Student: The target is GFA, a glutathione-dependent formaldehyde-activating protein from Alphaproteobacteria.

Its sequence is: MPEAAPTPITGSCHCGAVTLTVPHAPEWVNSCNCSLCRRTGALMAYYPDGAVKVTGETRAYVWGDRTIGIHHCPVCGCLTHWRTLGEDFGKMGMNARLLDGFDPDAVEVRKVDGASW

The starting minibinder is: SLRARLLRILRILLRSARRQARESDHPDHWRRMERAVERTIRDLEAGANPRDYEAFTYQMLIVMSGPHN

Predicted starting complex, target first:
Amino acid sequence: MPEAAPTPITGSCHCGAVTLTVPHAPEWVNSCNCSLCRRTGALMAYYPDGAVKVTGETRAYVWGDRTIGIHHCPVCGCLTHWRTLGEDFGKMGMNARLLDGFDPDAVEVRKVDGASW
Amino acid sequence: SLRARLLRILRILLRSARRQARESDHPDHWRRMERAVERTIRDLEAGANPRDYEAFTYQMLIVMSGPHN
Repeated sequence: MPEAAPTPITGSCHCGAVTLTVPHAPEWVNSCNCSLCRRTGALMAYYPDGAVKVTGETRAYVWGDRTIGIHHCPVCGCLTHWRTLGEDFGKMGMNARLLDGFDPDAVEVRKVDGASW
Repeated sequence: SLRARLLRILRILLRSARRQARESDHPDHWRRMERAVERTIRDLEAGANPRDYEAFTYQMLIVMSGPHN
């Protein structure tokens, strides 16, 4: 039998102003306890840079040594995605909670101790 | 392979951490990153299961911006 092709998955912020499309459902999501992640509550899925289509205006939060930007919808505040600034690591992340039909009880959650950094 | 992808990312991270340890206002943060990246590369090259390092490696990309306030 032929293997099934991956099915793109869409999502949006709460107000709908920002949409995201990923090339396939995330196999797992990252749950991190660092100072930023514990406040946002995001469950991060990772994709190759350029594989996530983002439509609509977002605003980036940039801090410290300014090596990453974490984006949110400026209308409703939902965290949408992040990208590295400057260096090209070939990866970006997005908040899987925004994906249509996302069920955190149906996906592998990998916990990362970011607070120990 | 996953191992090869993680090692590629980690080598870029190592280069960035070494540069930032010289240039950043937060050199202790970048020296900690450097040590963690070096240890992770060593483990993967010695045959550790790359699935055990994937989430950790990608999280290092998020915490690159500096120490928590």

How does it sit on the target?

Tutor: All structures and outcomes here are computed predictions, so real binding may differ. The binder's third helix supplies most of the interface, lying against target aromatics including W28, Y46, W82 and W117. Its first helix meets the target's E87 and F89, while its second helix and the end of its third reach the target loop around D65.

Student: One variant combines R51E and Q59W in helix 3. R51 forms a salt bridge with target E108, near R110, while Q59 hydrogen-bonds to target N30 and rests against C32 and V112. What happens?

Tutor: It is predicted to bind far worse, with no reliable placement on the target. Glutamate may repel E108, and tryptophan may be too bulky for the glutamine's site, but their effects cannot be separated.

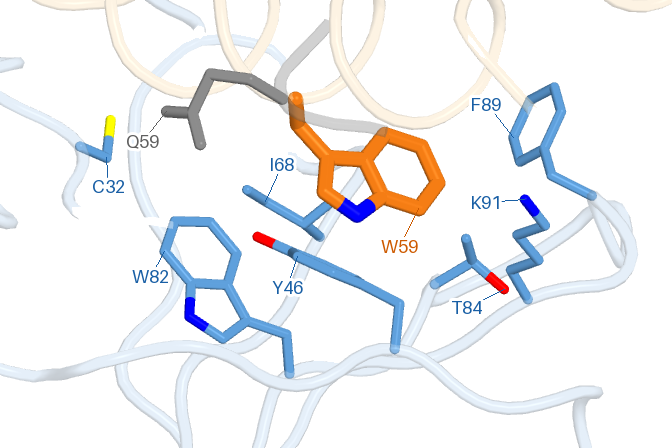
Q59W is shown with the old side chain gray, the new one orange, and target residues including C32, Y46 and W82 blue. Only one of the repeated predictions is pictured each time, with dashes for its possible hydrogen bonds; the description keeps to bonds found in a majority of the models.

Student: What about S24N with Y58F? S24, in a loop, hydrogen-bonds to target D65. Y58, in helix 3, contacts target W28, Y46 and K91, with a hydrogen bond to that lysine.

Tutor: This pair underperforms badly in silico, and its binding position is uncertain. Losing the tyrosine hydroxyl could matter, as could disturbing the serine's bond.

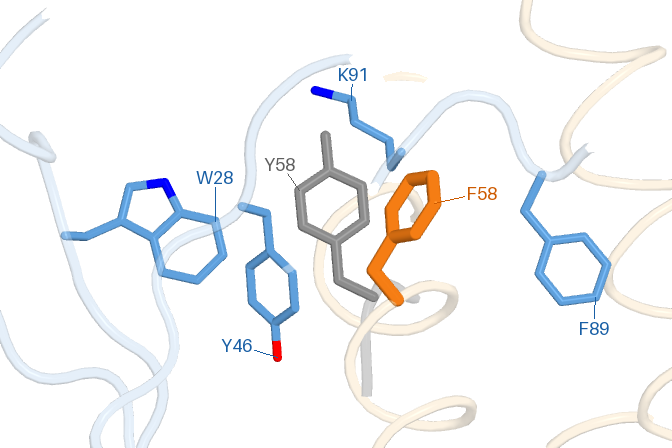
Y58F is shown with target W28, Y46, F89 and K91.

Student: And Y58I with M60I? Y58 has those same partners, and nearby M60 lies against target W117.

Tutor: That is a much poorer predicted binder, again without a dependable pose. Isoleucine branches close to the backbone and may lack the reach of either original residue.

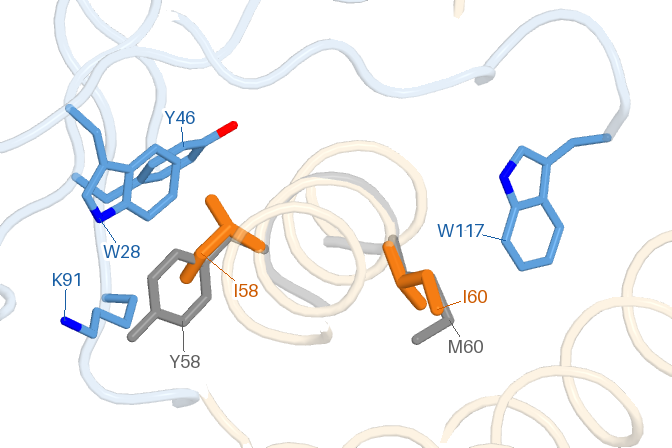
Y58I and M60I are laid onto the earlier pose beside target W28, Y46, K91 and W117.

Student: S65, at the end of helix 3, touches target W63 and hydrogen-bonds with D65, T67 and I68. How does S65Q fare?

Tutor: It is predicted to be tolerated, so the start remains the working design. Glutamine lies against target W63, T67 and I68 and bonds along G64 to T67, apparently exchanging one polar network for a comparable one.

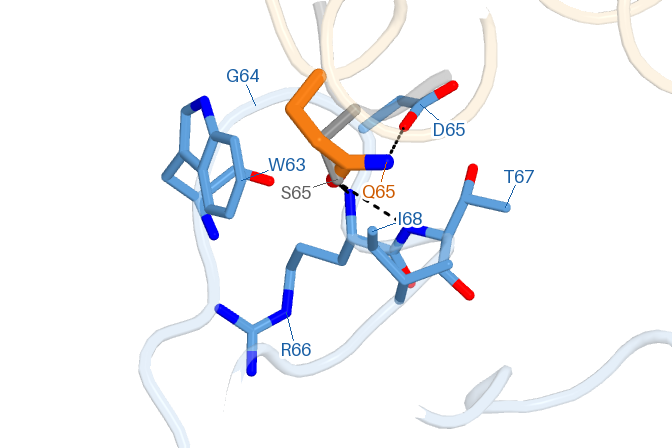
S65Q is shown beside the target stretch from W63 to I68.

Student: F56, in helix 3, leans on target W117. What does F56L do?

Tutor: Predicted binding is about the same. Leucine still meets W117, while binder Q20 reaches target D65 and binder R32 bonds to the W117 backbone. An aromatic ring seems unnecessary here.

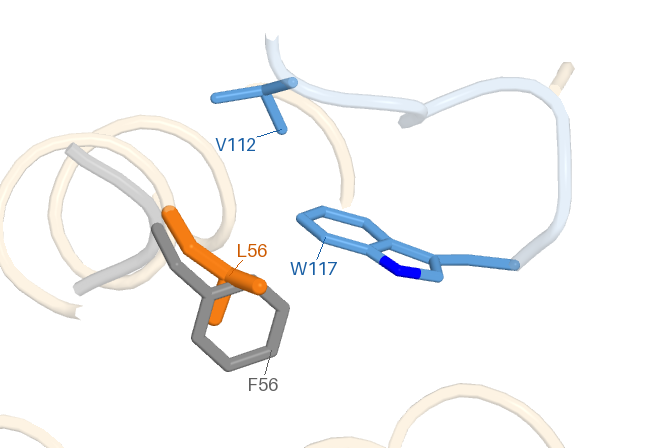
F56L is shown with target V112 and W117.

Student: Further along that helix, M64 contacts target T67, T84 and F89. What about M64L?

Tutor: It performs comparably in silico. Leucine loses T84 but keeps T67 and F89, and its backbone bonds to T67, which may make for an even trade.

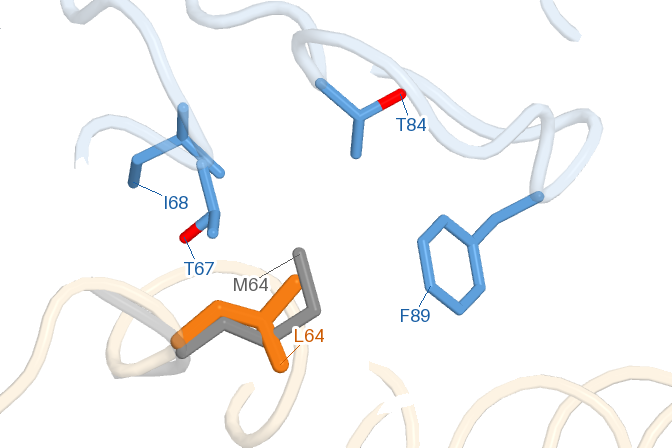
M64L is shown with target T67, I68, T84 and F89.

Student: Suppose S65Y replaces the serine that bonds along the target's D65 loop?

Tutor: The variant is predicted to bind worse. Tyrosine rests against target D65, T67 and I68, but the serine's hydrogen bonds disappear. Since glutamine is tolerated, losing those bonds is a likelier cause than added size alone.

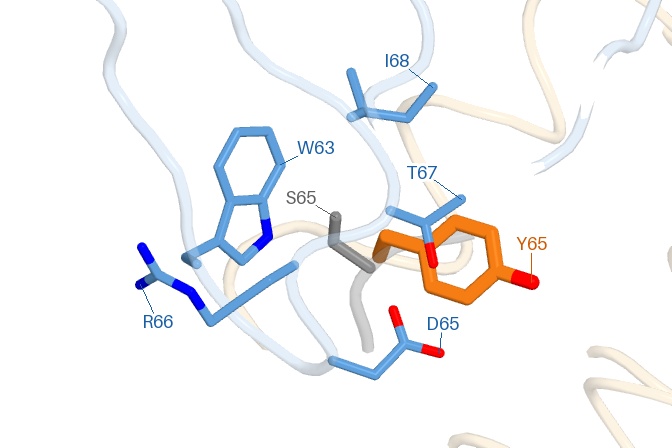
S65Y is shown with target W63, D65, R66, T67 and I68.

Student: In helix 2, W30 touches target D65 and T67 and hydrogen-bonds to D65. How does W30Y do?

Tutor: The substitution is predicted to be tolerated. Tyrosine makes no consistent contact with the target, though binder Q20 and R32 pick up target D65 and W117. Either those compensate or the tryptophan contributes little.

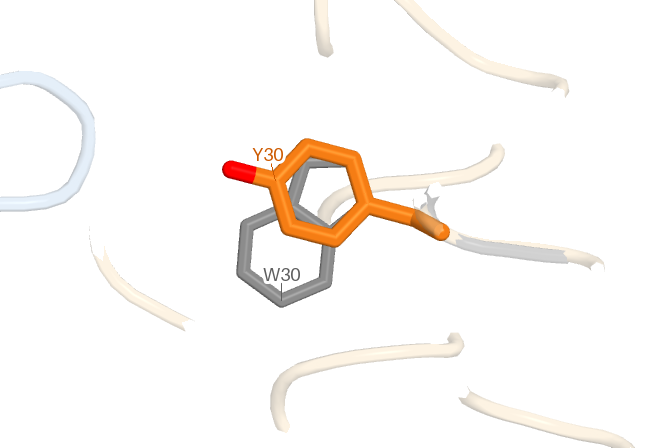
W30Y is shown with the old binder laid onto the new pose and no target residue close enough to draw.

Student: And M64G, removing the side chain that meets target T67, T84 and F89?

Tutor: Predicted binding hardly changes, and the working design is still the start. Glycine only grazes T67. Together with the leucine result, this suggests that the side chain at 64 carries little of the interface.

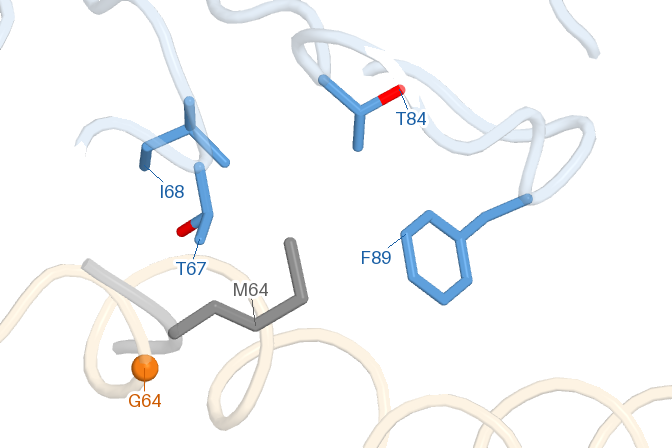
M64G is shown with target T67, I68, T84 and F89.

Student: H26, in a binder loop, just brushes target D65. What comes of H26D?

Tutor: It underperforms in silico, and no convincing bound arrangement emerges. So faint a contact explains little, although a new negative charge might repel D65 or alter the binder's loop.

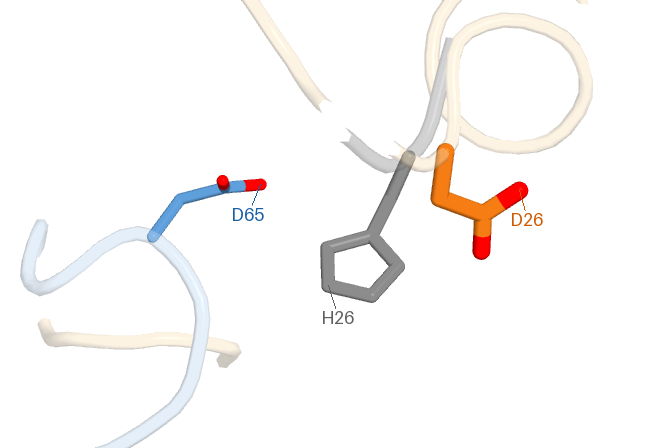
H26D is laid onto the earlier pose near target D65.

Student: What about F56A, at the position resting on target W117?

Tutor: It is predicted to bind better and becomes the working design. Alanine still touches W117, binder R32 bonds to that residue's backbone, and binder I62 reaches target L36, although binder S65 loses hydrogen bonds. As leucine makes no difference here, a much smaller side chain may be what lets the helix settle more favorably.

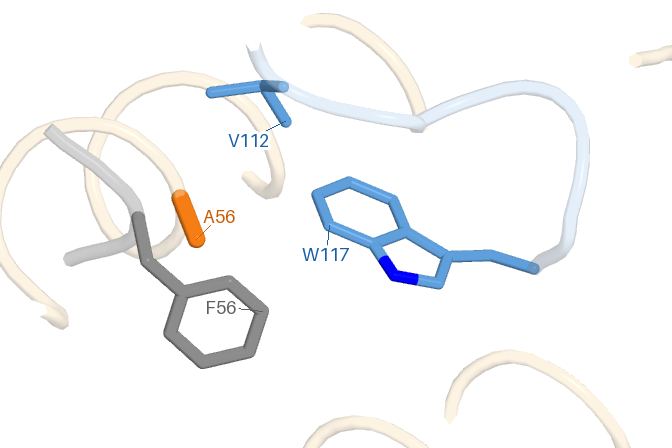
F56A is shown with target V112 and W117.

Student: In that design, E54 in helix 3 lies against target W28 and forms a salt bridge with R110. How does E54L compare?

Tutor: It is predicted to be severely damaging. Leucine keeps W28 but cannot pair with R110, and binder R5 and R8 lose contacts around target D88, F89 and K91. The charge pair probably helps position the whole binder.

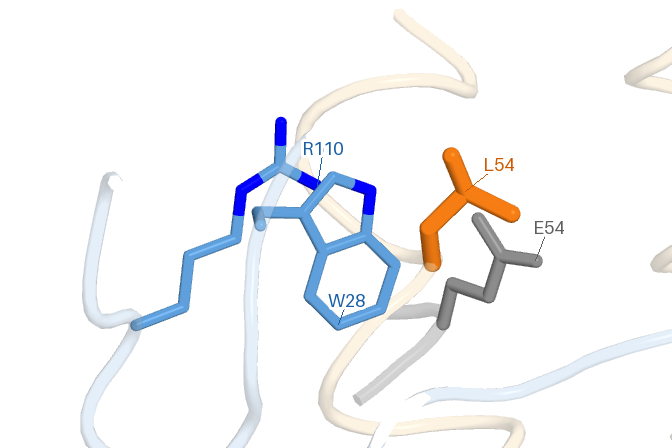
E54L is shown with target W28 and R110.

Student: And Y58I alone? In the working design, the tyrosine contacts target Y46 and K91.

Tutor: Predicted binding is far worse. Isoleucine touches Y46 and W82 but leaves K91, and contacts from binder helices 1 and 2 also fall away, despite gains at binder R51 and S65. Hydrophobicity alone seems insufficient where tyrosine offers a long, flat ring with a polar tip.

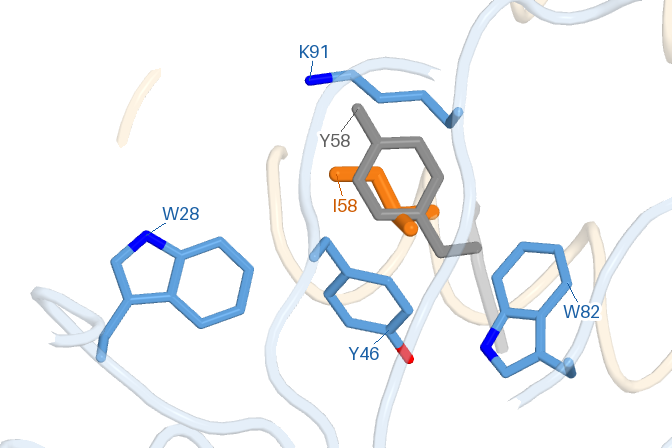
Y58I is shown with target W28, Y46, W82 and K91.

Student: What if W30Y and S65Q come together? With A56 present, W30 contacts target G64 and D65, and S65 shares a backbone hydrogen bond with G64.

Tutor: This variant outperforms the working design in silico, and both substitutions carry forward. Y30 only skims D65, while Q65 fits against target W63, T67 and I68 and bonds to the backbone from D65 to I68. Binder R51 also regains its salt bridge with target E108. Glutamine's network is a plausible reason, but each substitution is neutral alone in the starting design, so the gain may depend on their pairing or on A56.

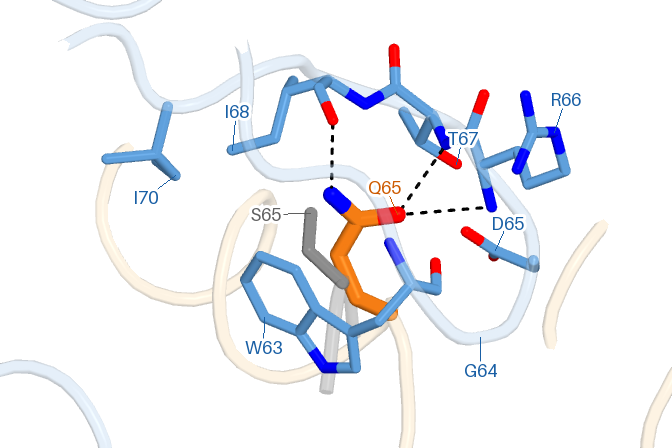
S65Q is shown with target W63 through I68, and I70.

Student: I62, in helix 3, now sits among target L36, W63, I68 and I70. What does I62E do?

Tutor: It gives a poorer predicted binder. Glutamate stays beside L36, I68 and I70, probably paying a penalty for placing a charge among nonpolar groups. Binder Q59 also loses its hydrogen bond to target Y46.

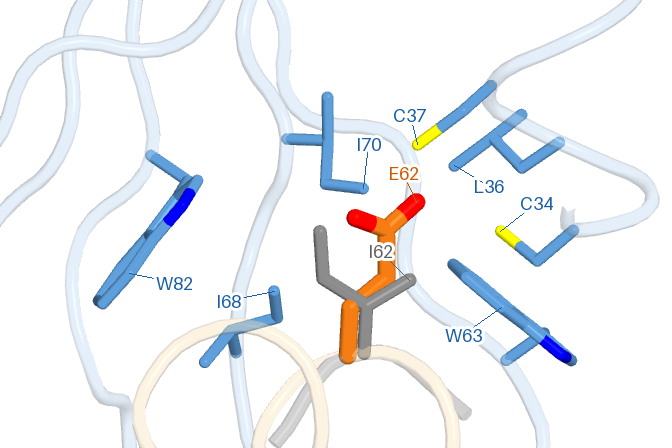
I62E is shown with target residues including L36, W63, I68 and I70.

Student: And Q65H, replacing the glutamine that touches target W63, T67 and I68 and bonds to the neighboring backbone?

Tutor: That is predicted to be advantageous, and it joins the working design. Histidine hydrogen-bonds to the backbone of target Y61 and W63, nestles against them and V62, I68 and I70, and shares a backbone bond with G64. Binder P67 also reaches W63. Unlike tyrosine in the starting design, this smaller ring seems able to combine close packing with hydrogen bonding.

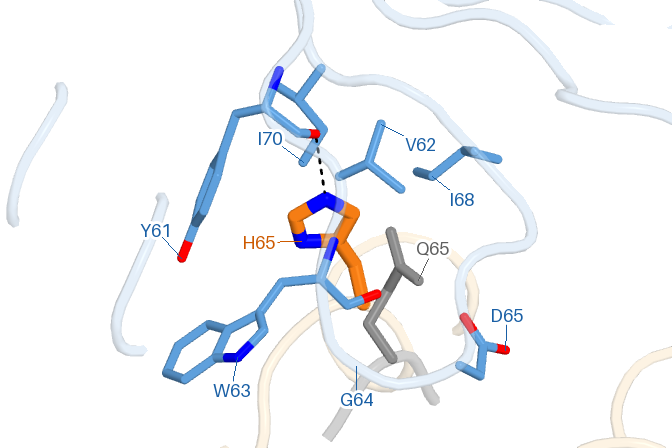
Q65H is shown with target residues including Y61, V62, W63, G64 and I70.

Student: Which design is best overall?

Tutor: The one carrying W30Y, F56A and S65H relative to the start, which it far outperforms in silico, with a confidently predicted interface.

Its sequence is: SLRARLLRILRILLRSARRQARESDHPDHYRRMERAVERTIRDLEAGANPRDYEAATYQMLIVMHGPHN

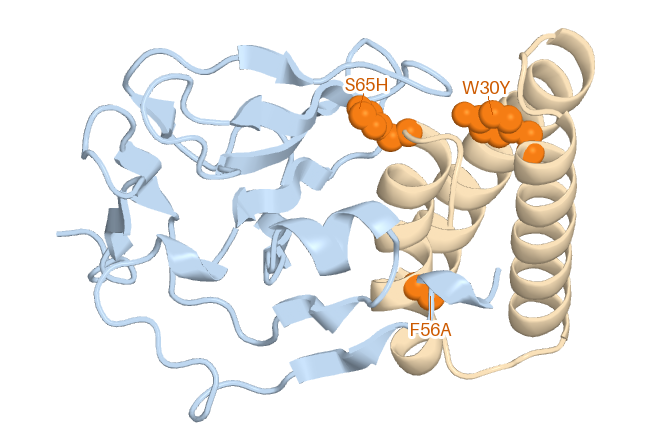
The whole complex is shown with the target pale blue, the binder pale orange, and the side chains that differ from the start as orange spheres.

Student: So what does this target want from a binder?

Tutor: The predictions favor an interface carried by the binder's third helix, with glutamate at 54 to pair with target R110, tyrosine at 58 against target W28, Y46 and K91, and a nonpolar side chain at 62 beside target L36 and I70. They prefer a small alanine at 56 next to target W117, and a residue at 65 that both packs and bonds to the target's backbone, with histidine the best of those tried. Binder positions 30 and 64 appear more forgiving.

They disfavor leucine at 54, isoleucine at 58, tyrosine at 65, and an acidic residue at 26 or 62. Keeping binder R51 and Q59 also looks prudent, though the evidence comes only from changing them together.